The target is a response regulator from Paenibacillus.

Target sequence: MIKAYLLDANERDIKHLAQLLGLIGGISVIGKSTHPFDVIKSVGLLQPDVLFLDVQLPGMQGLIVAEQVREQYPAVQIVVVTESKNYALWAFDQQMVDYVLKPFDQVRLKQAMQRLRARLSIKGS

Starting antibody Fv, with VH and VL each numbered sequentially: VH: QVQLVQSGAEVKKPGASVKVSCKASGYTFLFWEINWMRQAPGQGLEWMGWIDPVNGRTTYADKFQGRVTFTLDTSISTAYMELSRLRSDDTAVYYCAREDSEKAAGTFAYWGQGTLVTVSS VL: DVVMTQSPLSLPVTLGQPASISCRSSQSLLQYKGFNPLHWYLQKPGQSPQLLIYLASNRYSGVPDRFSGSGSGTDFTLKISRVEAEDVGVYYCMQSFGDPDTFGQGTKLEIK

Here is the predicted structure of the unmutated complex.
């Protein structure tokens, strides 16, 4: 069972993503936040396998948090879920598992989950 | 076997406060938020808000903002709801609930047994 | 807030007969690809609510297949194909489309 943490400033988008992940199965959402600077503490305490992250937050806070997670918790995988195409090269450079554009459906999220499972099996899953 | 066990019924006078407990078992307490609902006699269900057990962050429904406080004691896997400045229309059964994010995310799959709070002069 | 309106509010039914409960939202709940965050609960007399149907049409674990949900957008229906004595109680729809989550007023199902 993959353990996931969700970060998105939009509460409705968090609910939508959590519900779609539940329909896909094989993943448990163990934390959610609309506040980017909760994430470092929460990741340390909860030890999720994956962070789902909308990078479109004020003051580049989404990018900052993603980079801090990569540095401090390198085993935690990151899937970007966002409305903007502007961060795709950054996400590639950060070796994110996937870059999922909103709006998305269950099929697109299953593709992201396939890449995630492949990444986690290399890490000794 | 997720269980949520609430404290017993309470009788309060107007202007007082009440604190209802919700003890969780059968799962990792830190992984799951606790939601609070209430149901006045003969009325429907009303969502009051939720608390994140990792960081203590709360969301309160606007109707209850300023009168309700959610707290936790993670050492005993227990959540608390305190409602202050009680009025007669706060008489209700109060419930804690948890989602099942593995099967039915965004819903309340697990409920406490309810705590009747009666506010009378 | 999204307002959820149920009909009927009182539903007397003969044992073994079908029952149907309607739930209408004040705004569309439809998200992409037919996704509707609309859920149904049953509160049996003296008990806490229990989840029956999630995301409009999915039965929760342990719910008998005589219960079914349907609908999209603003109009949703819960059907019971053959009412049994244990189905007595108050049925609520709930939306989780927006904050806050809101419930319908309830439909009291009782045996004639």
């Amino acid at each position: 069972m993959i353990k996931a943490y969700l970060l998105d400033a939009n509460e409705r988008d968090i609910k939508h993503l959590a519900q779609l992940l539940g329909l896909i199965g094989g993943i448990s959402v163990i934390g959610k936040s609309t506040h980017p600077f909760d994430v470092i503490k929460s990741v340390g305490l909860l030890q999720p396998d994956v962070l789902f992250l909308d990078v479109q937050l004020p003051g580049m806070q989404g990018l900052i948090v993603a980079e801090q997670v990569r540095e401090q918790y390198p085993a935690v995988q990151i899937v970007v879920v966002t409305e903007s195409k502007n961060y795709a090269l950054w996400a590639f450079d950060q070796q994110m598992v996937d870059y999922v554009l909103k709006p998305f459906d269950q099929v697109r999220l299953k593709q992201a989950m396939q890449r995630l499972r492949a990444r986690l099996s290399i890490k000794g899953s | 076997q997720v269980q949520l066990v609430q404290s017993g019924a309470e009788v309060k006078k107007p202007g007082a406060s009440v604190k209802v407990s919700c003890k969780a078992s059968g799962y990792t307490f830190l992984f799951w938020e606790i939601n609070w609902m209430r149901q006045a006699p003969g009325q429907g269900l009303e969502w009051m808000g939720w608390i994140d057990p990792v960081n203590g962050r709360t969301t309160y429904a606007d109707k209850f903002q300023g009168r309700v406080t959610f707290t936790l004691d993670t050492s005993i896997s227990t959540a608390y709801m305190e409602l202050s400045r009680l009025r007669s229309d706060d008489t209700a059964v109060y419930y804690c609930a948890r989602e099942d994010s593995e099967k039915a995310a965004g819903t309340f799959a697990y409920w406490g047994q309810g705590t009747l709070v009666t506010v009378s002069s | 807030d999204v307002v959820m309106t149920q009909s009927p509010l009182s539903l007397p039914v003969t044992l073994g007969q079908p029952a149907s409960i309607s739930c209408r939202s004040s705004q569309s709940l439809l998200q992409y690809k037919g996704f509707n965050p609309l859920h149904w609960y049953l509160q049996k007399p003296g008990q806490s609510p229990q989840l029956l149907i999630y995301l409009a049409s999915n039965r929760y674990s342990g719910v008998p297949d005589r219960f079914s949900g349907s609908g999209s957008g603003t109009d949703f229906t819960l059907k019971i194909s053959r009412v049994e004595a244990e189905d007595v109680g108050v049925y609520y729809c709930m939306q989780s489309f927006g904050d806050p989550d809101t419930f319908g007023q309830g439909t009291k199902l009782e045996i004639k």

All structures and effects on binding described here were predicted by computer, not measured.

## Design 1: VH 31 and VL 32

The first design had glutamine in place of VH Phe31 and proline in place of VL Tyr32. The phenylalanine had rested against target Lys3, Ile30 and Leu46, the tyrosine against target His16 and Pro103. The pair was likely a major setback relative to the starting baseline. No reliable binding pose emerged, perhaps because both aromatic rings were gone or because proline distorted its loop.

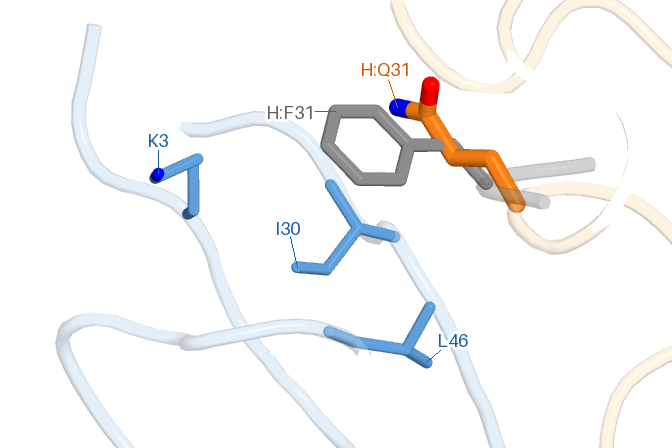
Glutamine (orange) in place of VH Phe31 (gray), with target Lys3, Ile30 and Leu46 (blue). The close-ups each come from a single predicted structure, whose polar contacts are dashed; some don't hold up in repeat predictions, and the text doesn't count them.

## Design 2: VL 97

Isoleucine went in place of VL Phe97, which had packed against target Arg12 and hydrogen-bonded to it through the loop's backbone. With this mutation, the binder was predicted to outbind the baseline, and replaced it.

Isoleucine only grazed target Arg12 and Lys15. However, VL Tyr32 gained contact with target Phe104 and Asp105, and VL Asp99 formed a salt bridge with target Lys15, while VH Glu102 lost its hydrogen bond to target Ser28. The smaller side chain may have let the VL loops settle more favorably.

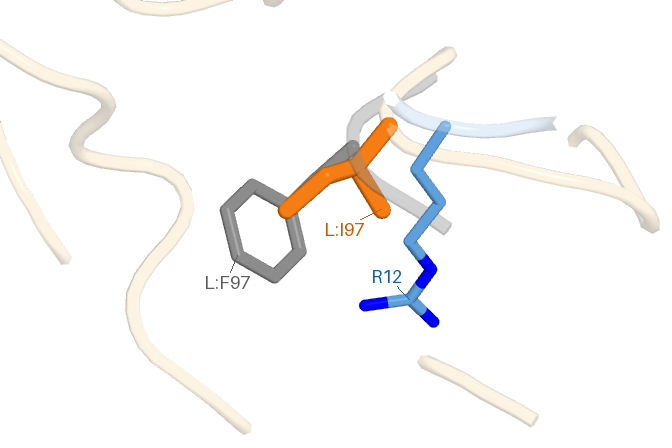
Isoleucine in place of VL Phe97, with target Arg12.

## Design 3: VH 31

Tyrosine was tried in place of VH Phe31, the CDR-H1 residue lying against target Lys3, Ile30 and Leu46. The computed effect on binding was about neutral, and the baseline stayed. Tyrosine touched the same residues, suggesting that the ring did the work and the hydroxyl added little.

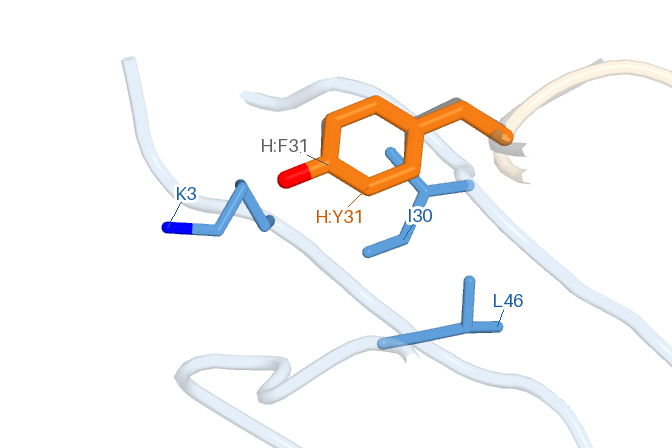
Tyrosine in place of VH Phe31, with target Lys3, Ile30 and Leu46.

## Design 4: VH 101 and 105

CDR-H3 received threonine in place of VH Ser101 and asparagine in place of VH Ala105. The serine had hydrogen-bonded to target Ser28 and the backbone of target Val29, while the alanine sat against target Ala18 and Gln19. As long as both mutations were included, the binder was expected to fall far below the baseline. It could not be placed with confidence, possibly because one or both sites lacked room for the new side chain.

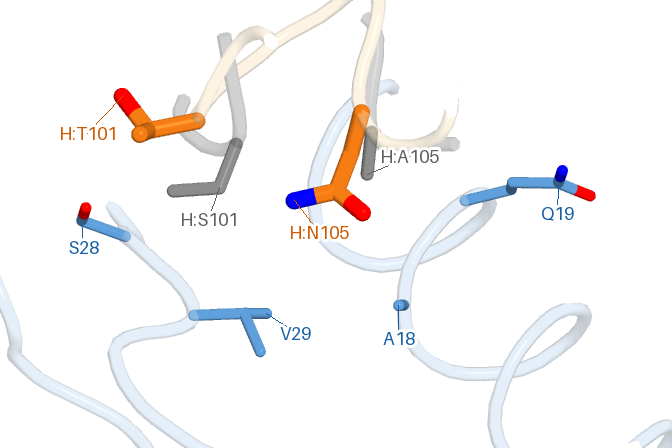
Threonine in place of VH Ser101 and asparagine in place of VH Ala105, with target Ala18, Gln19, Ser28 and Val29.

## Design 5: VH 31 and 54

Tryptophan in place of VH Phe31 came with glycine in place of VH Val54. Both old residues had touched target Leu46, and the valine also met target Ser42. The combination was likely a large step backward, and was dropped. The binding geometry was uncertain. Tryptophan may have been too bulky, or glycine may have given up useful nonpolar contact.

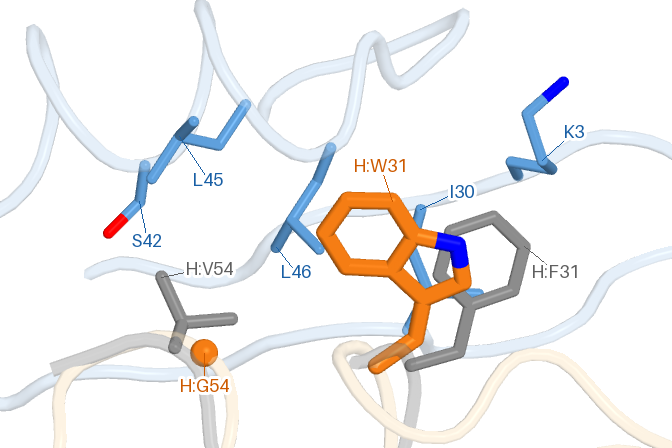
Tryptophan in place of VH Phe31 and glycine in place of VH Val54, laid onto the earlier pose, with target Ile30, Ser42 and Leu46.

## Design 6: VH 101 and VL 55

This design had glycine in place of VH Ser101, the partner of target Ser28 and Val29, and threonine in place of VL Leu55, which had lain against target Gln19 and Leu23. With both present, the modelled binder appeared to underperform the baseline by a wide margin. No dependable pose was found. Losing the serine hydroxyl or shortening a hydrophobic side chain against the target helix could each have been responsible.

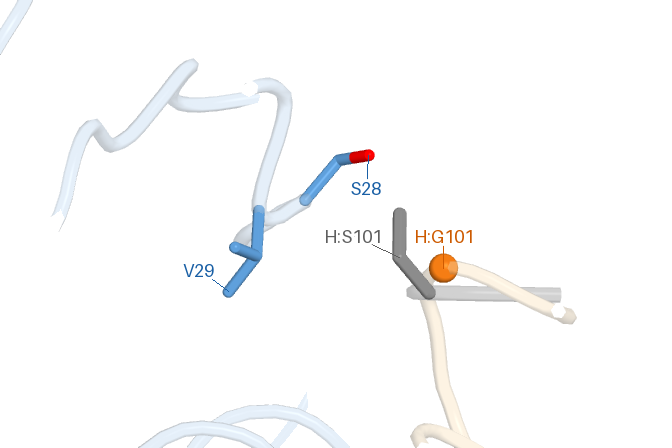
Glycine in place of VH Ser101, with target Ser28 and Val29.

## Design 7: VL 97

Next came tryptophan in place of VL Ile97, which had lightly brushed target Arg12 and Lys15. The predicted effect on binding was strongly detrimental, so isoleucine stayed.

Tryptophan packed against target Arg12, VL Tyr32 gained contact with target His16, and the VL Gly98 backbone bonded to target Lys15. But VL Tyr32 left target Asp105, and VL Asp99 lost a backbone hydrogen bond to target Glu11. Since phenylalanine also trailed isoleucine, a large ring here probably displaced its neighbors.

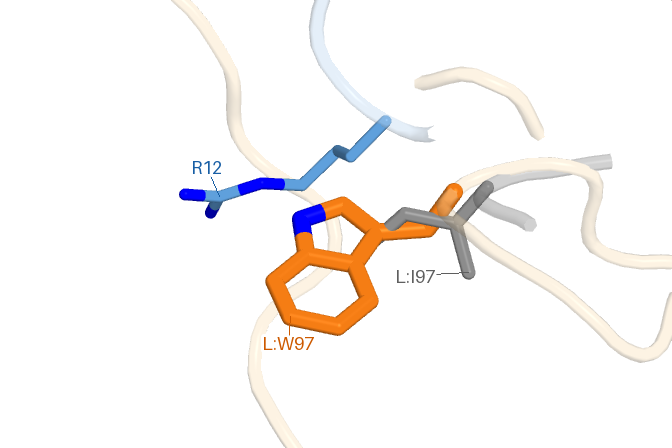
Tryptophan in place of VL Ile97, with target Arg12.

## Design 8: VL 96

Alanine was put in place of VL Ser96, a CDR-L3 residue that had hydrogen-bonded to target Gln19. As long as it carried this alanine, the binder was predicted to lag far behind the baseline. Its position on the target became uncertain. Only a hydroxyl had been removed, which suggested that this hydrogen bond was an important anchor.

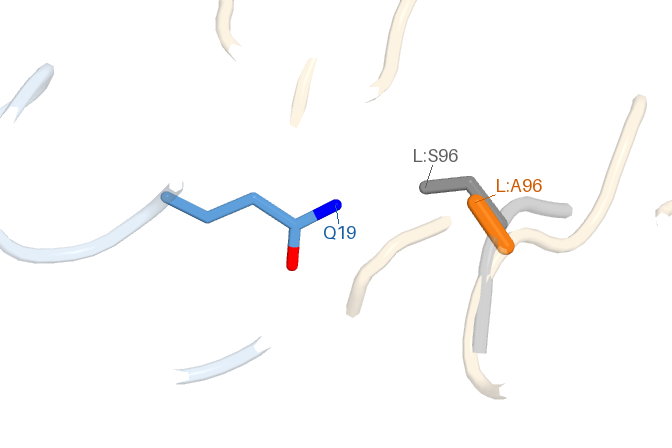
Alanine in place of VL Ser96, with target Gln19.

## Design 9: VH 31 and VL 37

Tyrosine in place of VH Phe31 returned, alongside leucine in place of VL Pro37. The phenylalanine had covered target Lys3, Ile30 and Leu46, whereas the proline scarcely reached target Gln19. Together the mutations were likely a severe setback, and no convincing complex resulted. Because tyrosine alone had been neutral, leucine was the probable cause, perhaps by crowding target Gln19 or relaxing a loop shape that proline had held.

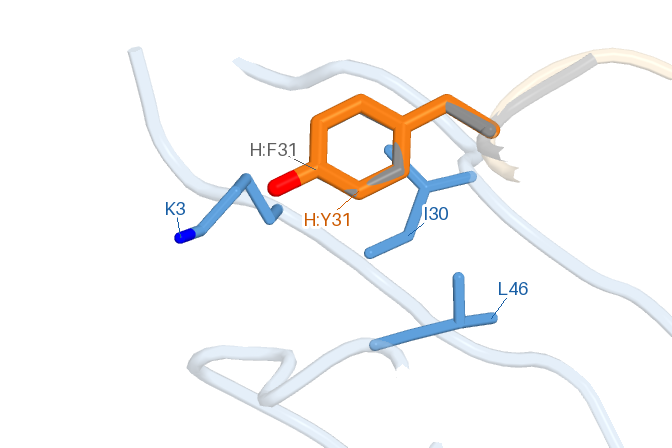
Tyrosine in place of VH Phe31, with target Lys3, Ile30 and Leu46.

## Design 10: VH 33 and VL 33

Tyrosine went in place of VH Glu33, and glycine in place of VL Lys33. The old residues had formed salt bridges with target Lys32 and Asp105, respectively. With this pair in place, the binder was predicted to far outbind the baseline, and both mutations were carried forward.

Tyrosine lay against target Lys32 and hydrogen-bonded to its backbone, while the glycine backbone bonded to target Gln106. VL Tyr32 traded target Asp105 for packing and a backbone hydrogen bond with target His16. VH Ser101 now used its own backbone to bond with that of target Val29, and VH Phe31 left target Lys3. A ring may have suited lysine's long hydrocarbon stem, and glycine may have freed CDR-L1 to fit more closely, but neither mutation was tested alone.

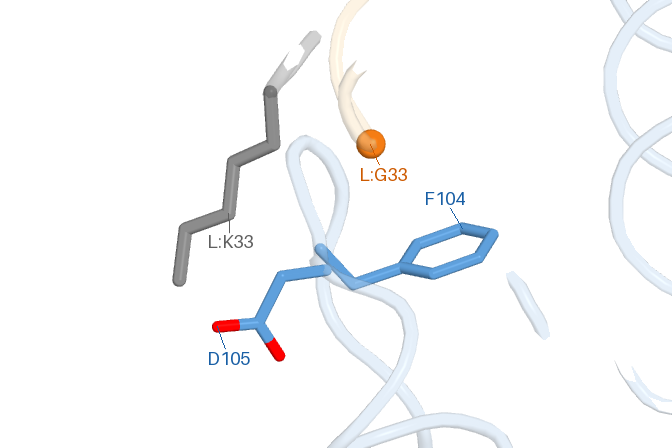
Glycine in place of VL Lys33, with the old binder laid onto the new pose beside target Phe104 and Asp105.

## Design 11: VH 57 and 105

Serine in place of VH Arg57 was paired with phenylalanine in place of VH Ala105. The arginine had touched target His35 and formed a salt bridge with target Asp38; the alanine had met target Ala18 and Gln19. The modelled effect on binding was detrimental, and the baseline held.

Phenylalanine kept alanine's contacts, reached target Val29 and Lys32, and made a backbone hydrogen bond to target Gln19. Serine found no lasting partner, VH Glu102 left target Met1, and VL Gly33 lost its bond to target Gln106. These losses, including the salt bridge, may have outweighed the added packing.

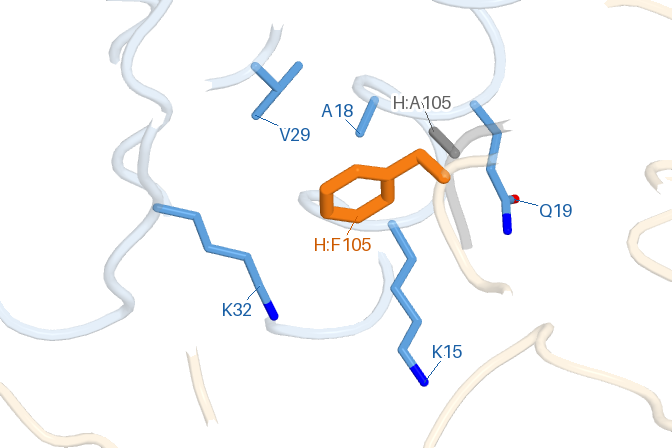
Phenylalanine in place of VH Ala105, with target Lys15, Ala18, Gln19, Val29 and Lys32.

## Design 12: VH 30 and 52

This design put tyrosine in place of VH Leu30 and glutamine in place of VH Asp52. The old residues had only skimmed target Leu46 and Lys32, respectively. As long as both mutations were present, binding was expected to be much weaker than the baseline's.

Tyrosine hardly reached target Lys41. Glutamine hydrogen-bonded to target Thr34, but VH Asn55 and VH Arg57 lost their bonds to target Asp38, suggesting a costly shift in CDR-H2.

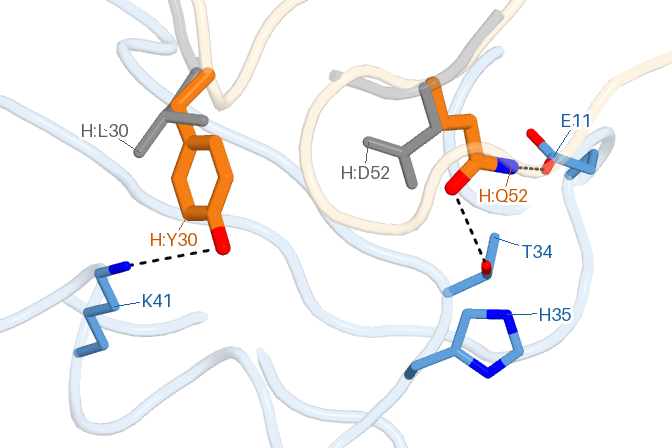
Glutamine in place of VH Asp52 and tyrosine in place of VH Leu30, with the old binder laid onto the new pose beside target Thr34, His35 and Lys41.

## Design 13: VL 33 and 99

Leucine was tried in place of VL Gly33, with phenylalanine in place of VL Asp99. The glycine had bonded to target Gln106. The aspartate had paired with target Lys15 and, despite their like charges, made a backbone hydrogen bond to target Glu11. The mutations were likely a serious setback and were not kept. No trustworthy pose remained, possibly through loss of the salt bridge or of glycine's flexibility.

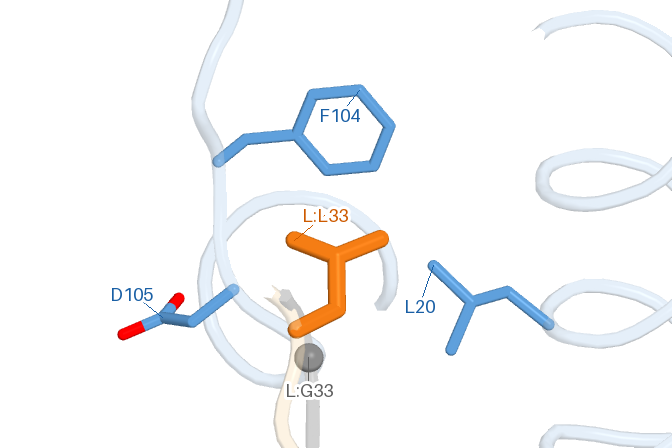
Leucine in place of VL Gly33, with target Leu20, Phe104 and Asp105.

## Design 14: VH 32 and 103

Asparagine went in place of VH Trp32, which had leaned on target Ile30, and serine in place of VH Lys103, which had just grazed target Gly22. With both in place, the modelled binder appeared to outbind the baseline, and succeeded it. Asparagine made only faint contact with target Val29 and Ile30, as did serine with target Gly22. These contacts did not explain the gain.

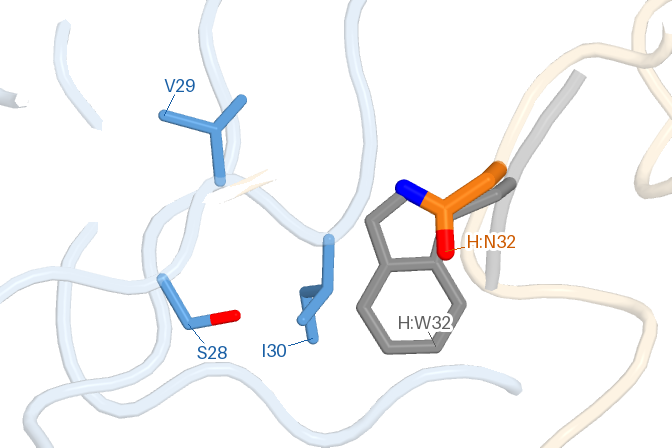
Asparagine in place of VH Trp32, with target Ser28, Val29 and Ile30.

## What the predictions favored

Design 14 was the best overall, with predicted binding far above that of the start. It carried VH Asn32, Tyr33 and Ser103, plus VL Gly33 and Ile97.

Its sequence: VH: QVQLVQSGAEVKKPGASVKVSCKASGYTFLFNYINWMRQAPGQGLEWMGWIDPVNGRTTYADKFQGRVTFTLDTSISTAYMELSRLRSDDTAVYYCAREDSESAAGTFAYWGQGTLVTVSS VL: DVVMTQSPLSLPVTLGQPASISCRSSQSLLQYGGFNPLHWYLQKPGQSPQLLIYLASNRYSGVPDRFSGSGSGTDFTLKISRVEAEDVGVYYCMQSIGDPDTFGQGTKLEIK

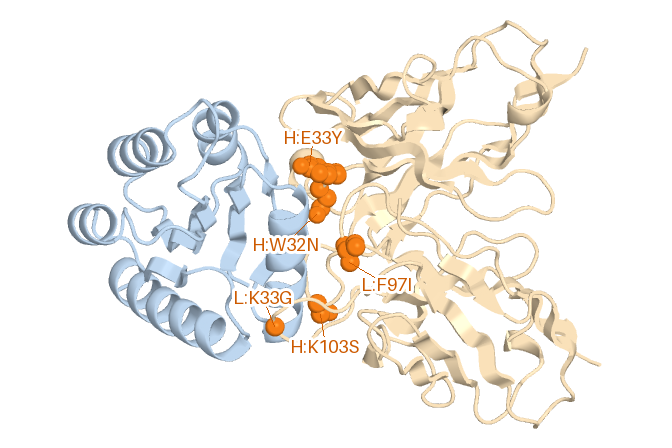
The final complex, with the target pale blue, the binder pale orange and side chains that differ from the start as orange spheres.

In VH, the predictions favored phenylalanine or tyrosine at 31 against target Ile30 and Leu46, with nonpolar Val54 alongside. The best design met target Lys32 with aromatic VH Tyr33 and acidic VH Glu99, and target Asp38 with polar VH Asn55 and basic VH Arg57. It kept small side chains at VH Ser101 and Ala105.

In VL, the predictions favored the Ser96 hydroxyl facing target Gln19, surrounded by nonpolar VL Phe35, Pro37 and Leu55. They preferred isoleucine to a large ring at VL 97. Aromatic VL Tyr32 and flexible VL Gly33 met target His16 and Gln106, respectively, while acidic VL Asp99 and Asp101 paired with target Lys15.

The clearest changes to avoid were alanine at VL 96, tryptophan at VL 97 and probably leucine at VL 37. Designs that gave up salt bridges to target Asp38 or Lys15, or replaced VH Ser101, also fared poorly in the predictions, although that evidence came only from paired mutations.